A tyrosine on a loop sits in the middle of this site on the thioesterase domain-containing protein from Pseudomonadota, between a loop near the N terminus and a largely nonpolar stretch of helix. All structures here are modeled, so every effect on binding is a prediction rather than a measurement.

Target sequence: MSDIPSGFTPHARKSPVTDPWQPLYARTDQGVYELGFMLDTCHCNGRGLLHGGVIAALADNAMGLSLGMARLSRGEAKEGRPQAVSGIVTTSLHVDYVDIAQIGQWISIVPRVVTASRRTGLIDALIYADDTLIARANATFKVLISET

Starting design, a 74-residue minibinder: SRSNMTPEETAALAAEMMKLLKKAKAAKAKVKPGSAKEKEFAEIASMLRQYLLDPAEHYDEYQELKKRYKKAVQ

A model of the two together, with the target as the first chain:
Amino acid sequence: MSDIPSGFTPHARKSPVTDPWQPLYARTDQGVYELGFMLDTCHCNGRGLLHGGVIAALADNAMGLSLGMARLSRGEAKEGRPQAVSGIVTTSLHVDYVDIAQIGQWISIVPRVVTASRRTGLIDALIYADDTLIARANATFKVLISET
Amino acid sequence: SRSNMTPEETAALAAEMMKLLKKAKAAKAKVKPGSAKEKEFAEIASMLRQYLLDPAEHYDEYQELKKRYKKAVQ
């Protein structure tokens, strides 16, 4: 059974789609939202294998949060008057499943922001079970911004 | 409920969180590497980065995190 890697803290955000898979963890000190968890039966299909849909849902979440972090770093608010982002919505999601994982392994989702513009973002991610690459994802997003 | 925050109130809360994040990072750099205080400041910084993605939803958690910071500095 793997230990939680250094720098991960509880994923404190609530969401109906991710809450059933808690405990989840986040590492945020490198400018992206890395999401991690200890693989357990709640993430698996009936054959005891990590479900591809769980990977897709959690990778989508981590990539979207990473776009949010990139926008915070760039100061996307108007000078002297903050602009509220009303949402970040996935417009496409692709996942390549390249290996399996076993219960007790640490699953990490490691996003990379490829582009982040005012209204769109392209983010990819590598997904690992311990040190083994098990999936690769990419997604595009639309940023919903209130008019000034 | 904190879901009723205006955009101006949310921006002010976010600004307050950013200031505390800078303080936590600076405090982390001043303590002994590997120490319990370093780990605590690192965790405080991590949680602030999470809260900054949706400040209004984390108003109550942020109030508790401020108390954690005060304890960590003395």

Binder helix 2 makes most of the starting contacts. Its Q50 and L53 meet that tyrosine, target Y33, while its E43 and S46 lie against target T9 and its R49 against target T28, D29 and M69. Each step mutates the template, the best design so far, and is ranked against it.

Step 1 makes the mutation E57Y in binder helix 3, and the design ranks about level with the template. The glutamate has no lasting contact, whereas the tyrosine rests on target R13 and hydrogen-bonds to the backbone of target K14. Binder R49, D54 and H58 also gain contacts, with target T28, R13 and A12 respectively. These gains do not explain the unchanged rank, and the mutation is set aside.

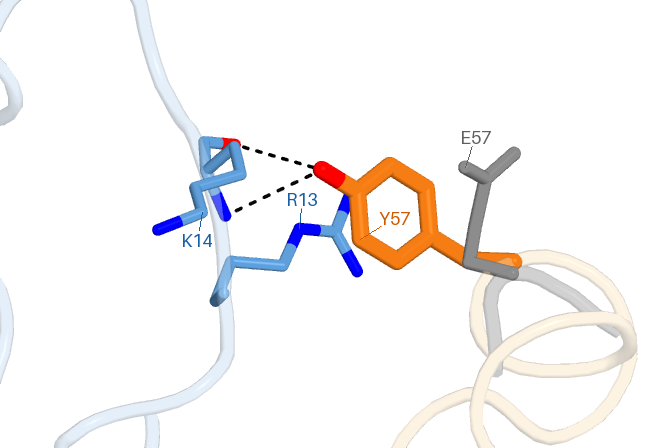
Binder E57Y beside target R13 and K14, with the old side chain gray, the new one orange and target residues blue. In every panel, a dashed line is a polar contact in that particular model; a bond that most other predictions lack is treated as absent in the text.

In step 2, Q50S in helix 2 ranks lower. The glutamine lies against target Y33 and hydrogen-bonds both to it and to the target backbone at P10 and A12. The serine design cannot be placed reliably on the target, plausibly because a short hydroxyl side chain cannot span those partners. Q50 stays.

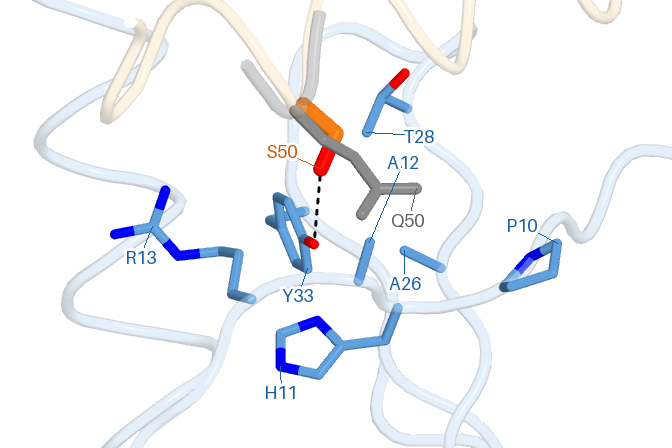
Binder Q50S near target P10, A12 and Y33.

Step 3 tries R49E, also in helix 2, which ranks far lower. The arginine stretches across target T28, D29 and M69, and with glutamate no dependable binding mode emerges. A negative charge beside target D29 is a likely source of repulsion. The template keeps R49.

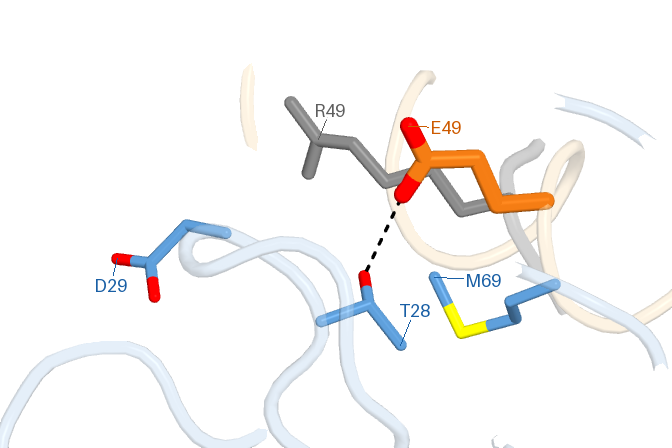
Binder R49E with target T28, D29 and M69.

With Q50Y, step 4 ranks far lower, and the mutation is dropped. The modeled placement is too uncertain to assign new contacts. Tyrosine has ample length, but its rigid ring probably fits poorly where the glutamine amide links target Y33 to the loop backbone.

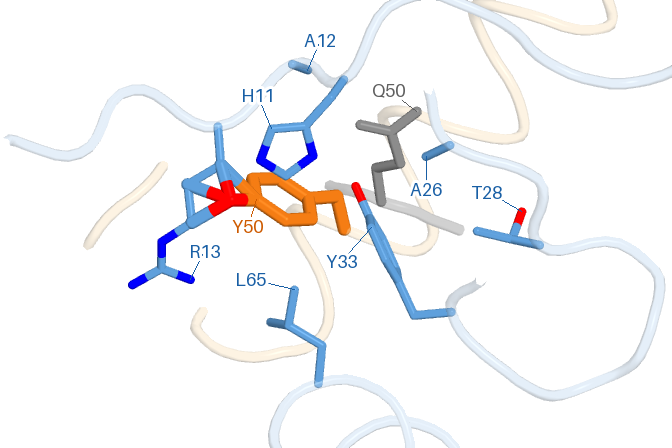
Binder Q50Y among target H11, A12, T28 and Y33.

Step 5 pairs P7E in helix 1 with H58F in helix 3, and the design ranks higher. Binder P7 has no persistent contact, and E7 only grazes target T148. Where the histidine brushes target A12 and R13, the phenylalanine settles against both, and binder D54, in the loop before helix 3, gains a salt bridge to target R13. A nonpolar ring may suit the alanine methyl and the arginine's hydrocarbon stem, but neither mutation is tested alone. Both enter the template.

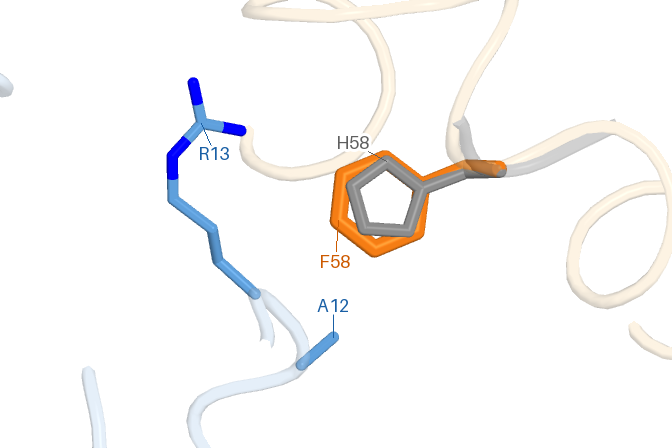
Binder H58F next to target A12 and R13.

L53V in helix 2, step 6, ranks far lower. The leucine nestles among target Y33, L65, G68, M69 and L72, where the glycine leaves room for a protruding side chain. The valine design has no trustworthy placement. Valine is shorter and less suited to a helix, and either property could contribute. L53 remains.

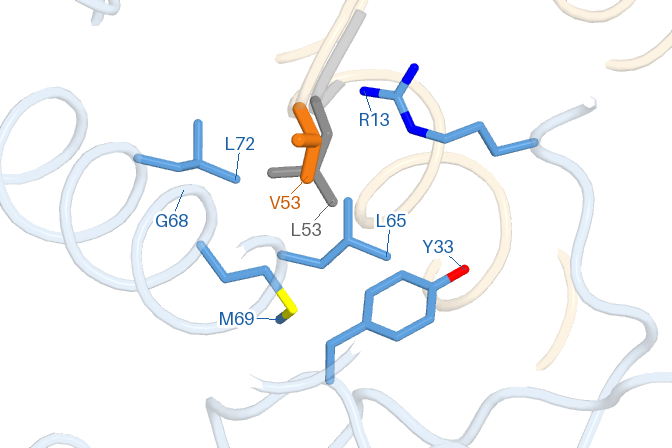
Binder L53V facing target Y33, L65, G68, M69 and L72.

Step 7 repeats Q50S on the updated template and ranks far lower. Again the model cannot position the binder with confidence, suggesting that the step 5 mutations do not replace the glutamine's bonds to target P10, A12 and Y33. The template is unchanged.

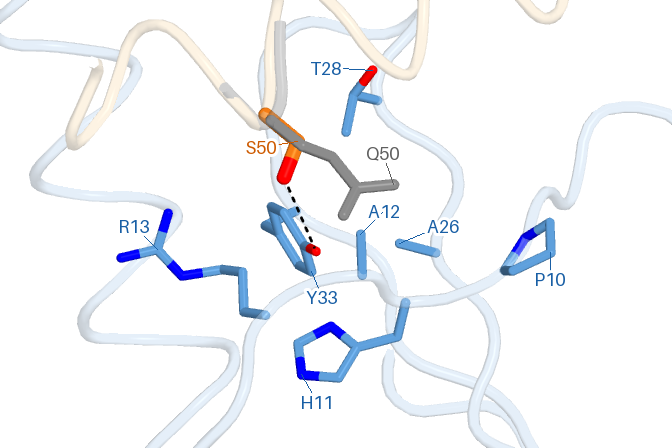
Binder Q50S with target P10, A12 and Y33.

Step 8 returns to E57Y, which now ranks higher. As before, a glutamate without a stable partner gives way to a ring that lies on target R13 and hydrogen-bonds to the target K14 backbone. Since the tyrosine's contacts match those of step 1, they alone cannot explain the difference. Perhaps the neighboring binder F58 helps it enclose the arginine. Y57 is carried forward.

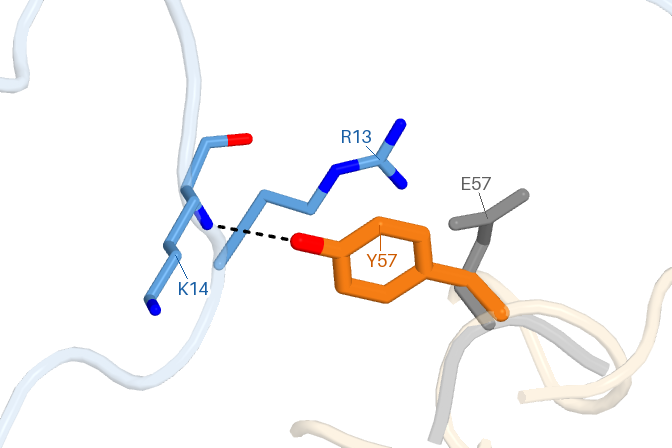
Binder E57Y alongside target R13 and K14.

In step 9, S46N in helix 2 ranks higher. The serine hydrogen-bonds only to target T9. Asparagine keeps that bond and adds others to the target T28 side chain and the backbone of target A26 and T28. Its longer reach, with separate donor and acceptor groups, appears to let it bridge the target's loop and strand. N46 joins the template.

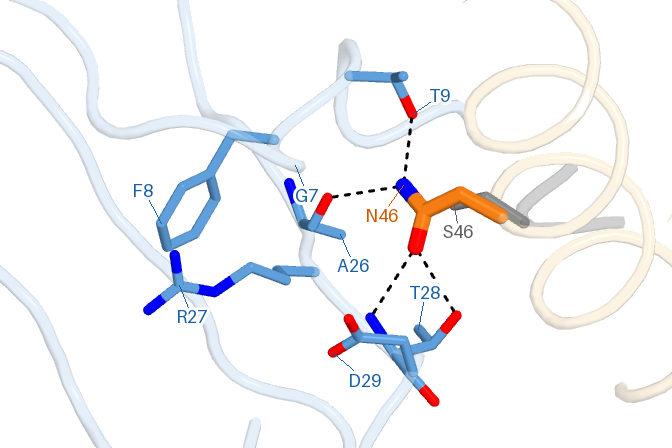
Binder S46N among target T9, A26 and T28.

Step 10 introduces A11D in helix 1, and the rank hardly moves. The alanine has no regular contact in this template, while the aspartate forms a salt bridge with target R81, and binder N46 gains packing against target T9. The charge pair may be too exposed to water to add much. A11 is retained.

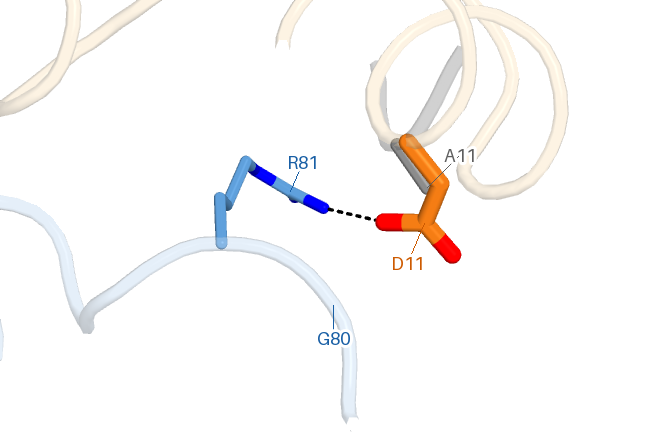
Binder A11D near target G80 and R81.

The step 11 mutation, M47H in helix 2, ranks lower and is discarded. Both side chains lean on target T9, so the contacts offer no clear cause. Flexible, nonpolar methionine may fit the threonine better than a polar ring does.

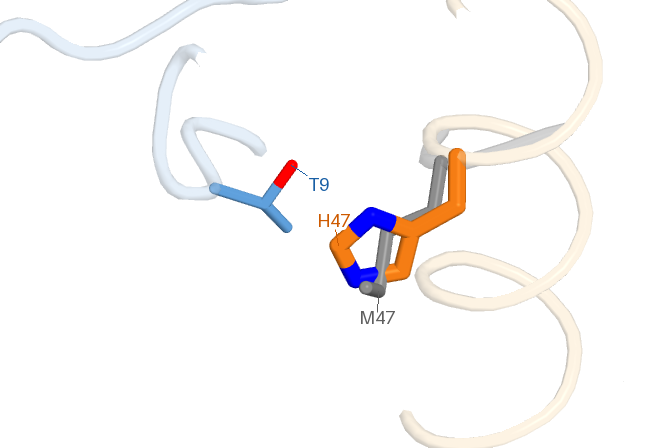
Binder M47H beside target T9.

Step 12 revisits L53V, and the design ranks lower. Leucine sits snugly against target Y33, L65, G68 and M69, but valine merely skims target L65, M69 and L72, which supports the idea that it is too short. New contacts from binder N46 to the target G7 backbone and from binder Q50 to target A26 apparently do not compensate. The leucine stays.

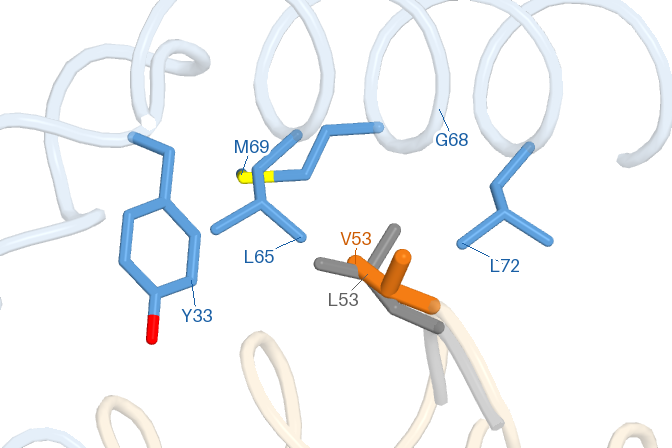
Binder L53V opposite target Y33, L65, G68, M69 and L72.

Step 13 combines A11S with L53F and ranks far lower. The serine picks up a contact with target P82 that the template's alanine lacks. The phenylalanine meets the same target residues as the leucine, and binder N46 gains packing against target T9, but binder R49 loses touch with target M69. Crowding by the larger ring is plausible, though the two mutations cannot be separated here. Neither is kept.

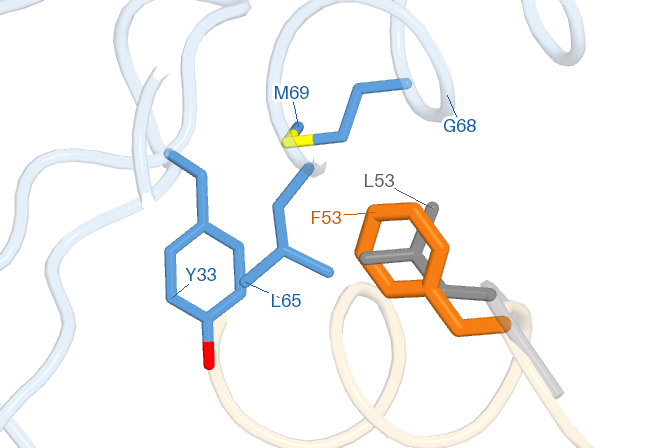
Binder L53F with target Y33, L65, G68 and M69.

At step 14, N46H ranks far lower. The asparagine bonds to target T9, A26 and T28, whereas the histidine design yields no reliable complex. Histidine can also donate and accept hydrogen bonds, but its ring is probably too bulky or differently angled for these partners. The template keeps N46.

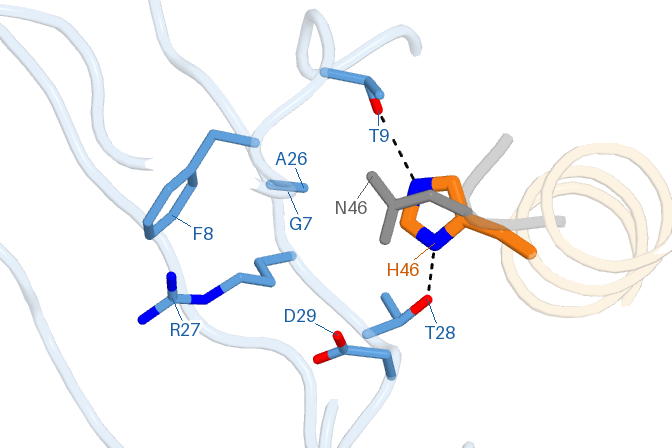
Binder N46H near target T9, A26 and T28.

Step 15 applies Q50S to the current template, and it ranks far lower. Here the glutamine bonds to target T9 as well as P10, A12 and Y33. With serine the binder shifts on the target: S50 hydrogen-bonds to target T28 and lies against T28, Y33 and M69, while binder R49 comes away from target M69. Losing this position's links to the N-terminal loop likely accounts for the drop. Q50 is retained.

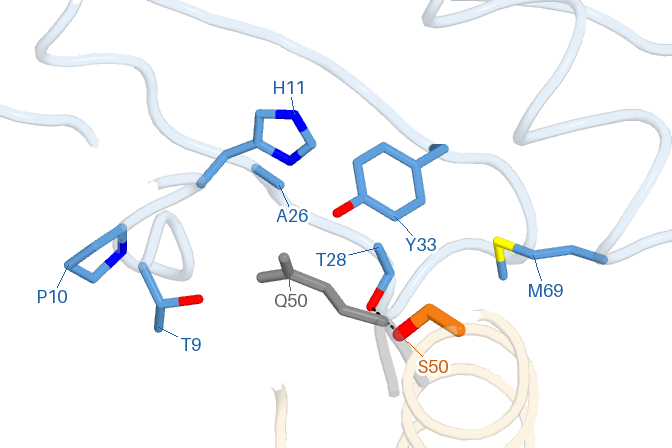
Binder Q50S amid target T9, P10, T28, Y33 and M69.

Step 16 makes M18T in helix 1 and D54E in the loop before helix 3, and the pair ranks about the same as the template. Threonine gives up the methionine's contact with target E76. Glutamate preserves the salt bridge to target R13 and also lies against it, and binder N46 adds a bond to the target G7 backbone. The effects may cancel, or both may be small. Neither mutation is adopted.

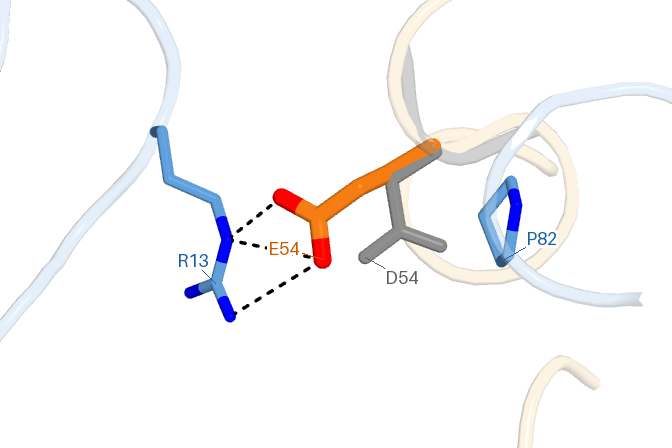
Binder D54E with target R13 and P82.

The best design is the template from step 9, which carries P7E, S46N, E57Y and H58F. It ranks far higher than the start, and its interface is predicted with confidence.

Final sequence: SRSNMTEEETAALAAEMMKLLKKAKAAKAKVKPGSAKEKEFAEIANMLRQYLLDPAYFYDEYQELKKRYKKAVQ

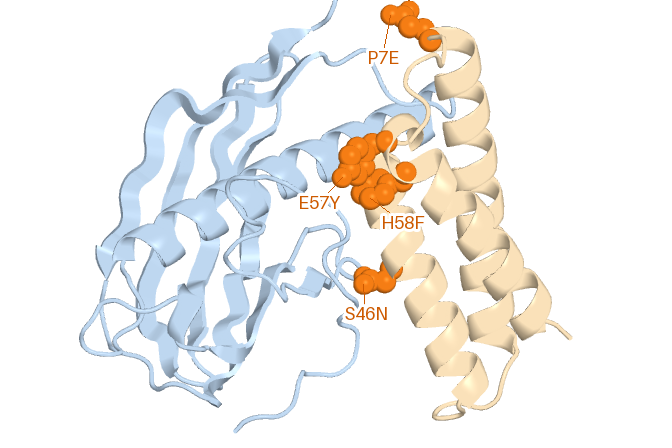
The final complex, with the target pale blue, the binder pale orange and side chains that differ from the start as orange spheres.

For this target, the predictions favor a binder whose helix 2 presents two amides and a leucine. Binder N46 joins target T9 to A26 and T28, binder Q50 ties target Y33 to the N-terminal loop, and binder L53 fills the nonpolar patch around target G68. Beside them, the models prefer arginine at binder position 49, near target D29, and methionine at 47. Around target R13 they favor an acidic side chain at binder position 54 and aromatic rings at 57 and 58, although Y57 helps only once E7 and F58 are present.

The predictions argue against serine or tyrosine at binder position 50, histidine at 46 or 47, glutamate at 49, and valine or probably phenylalanine at 53. An added salt bridge from helix 1 brings no clear predicted gain, so side-chain length and shape along helix 2 deserve attention first.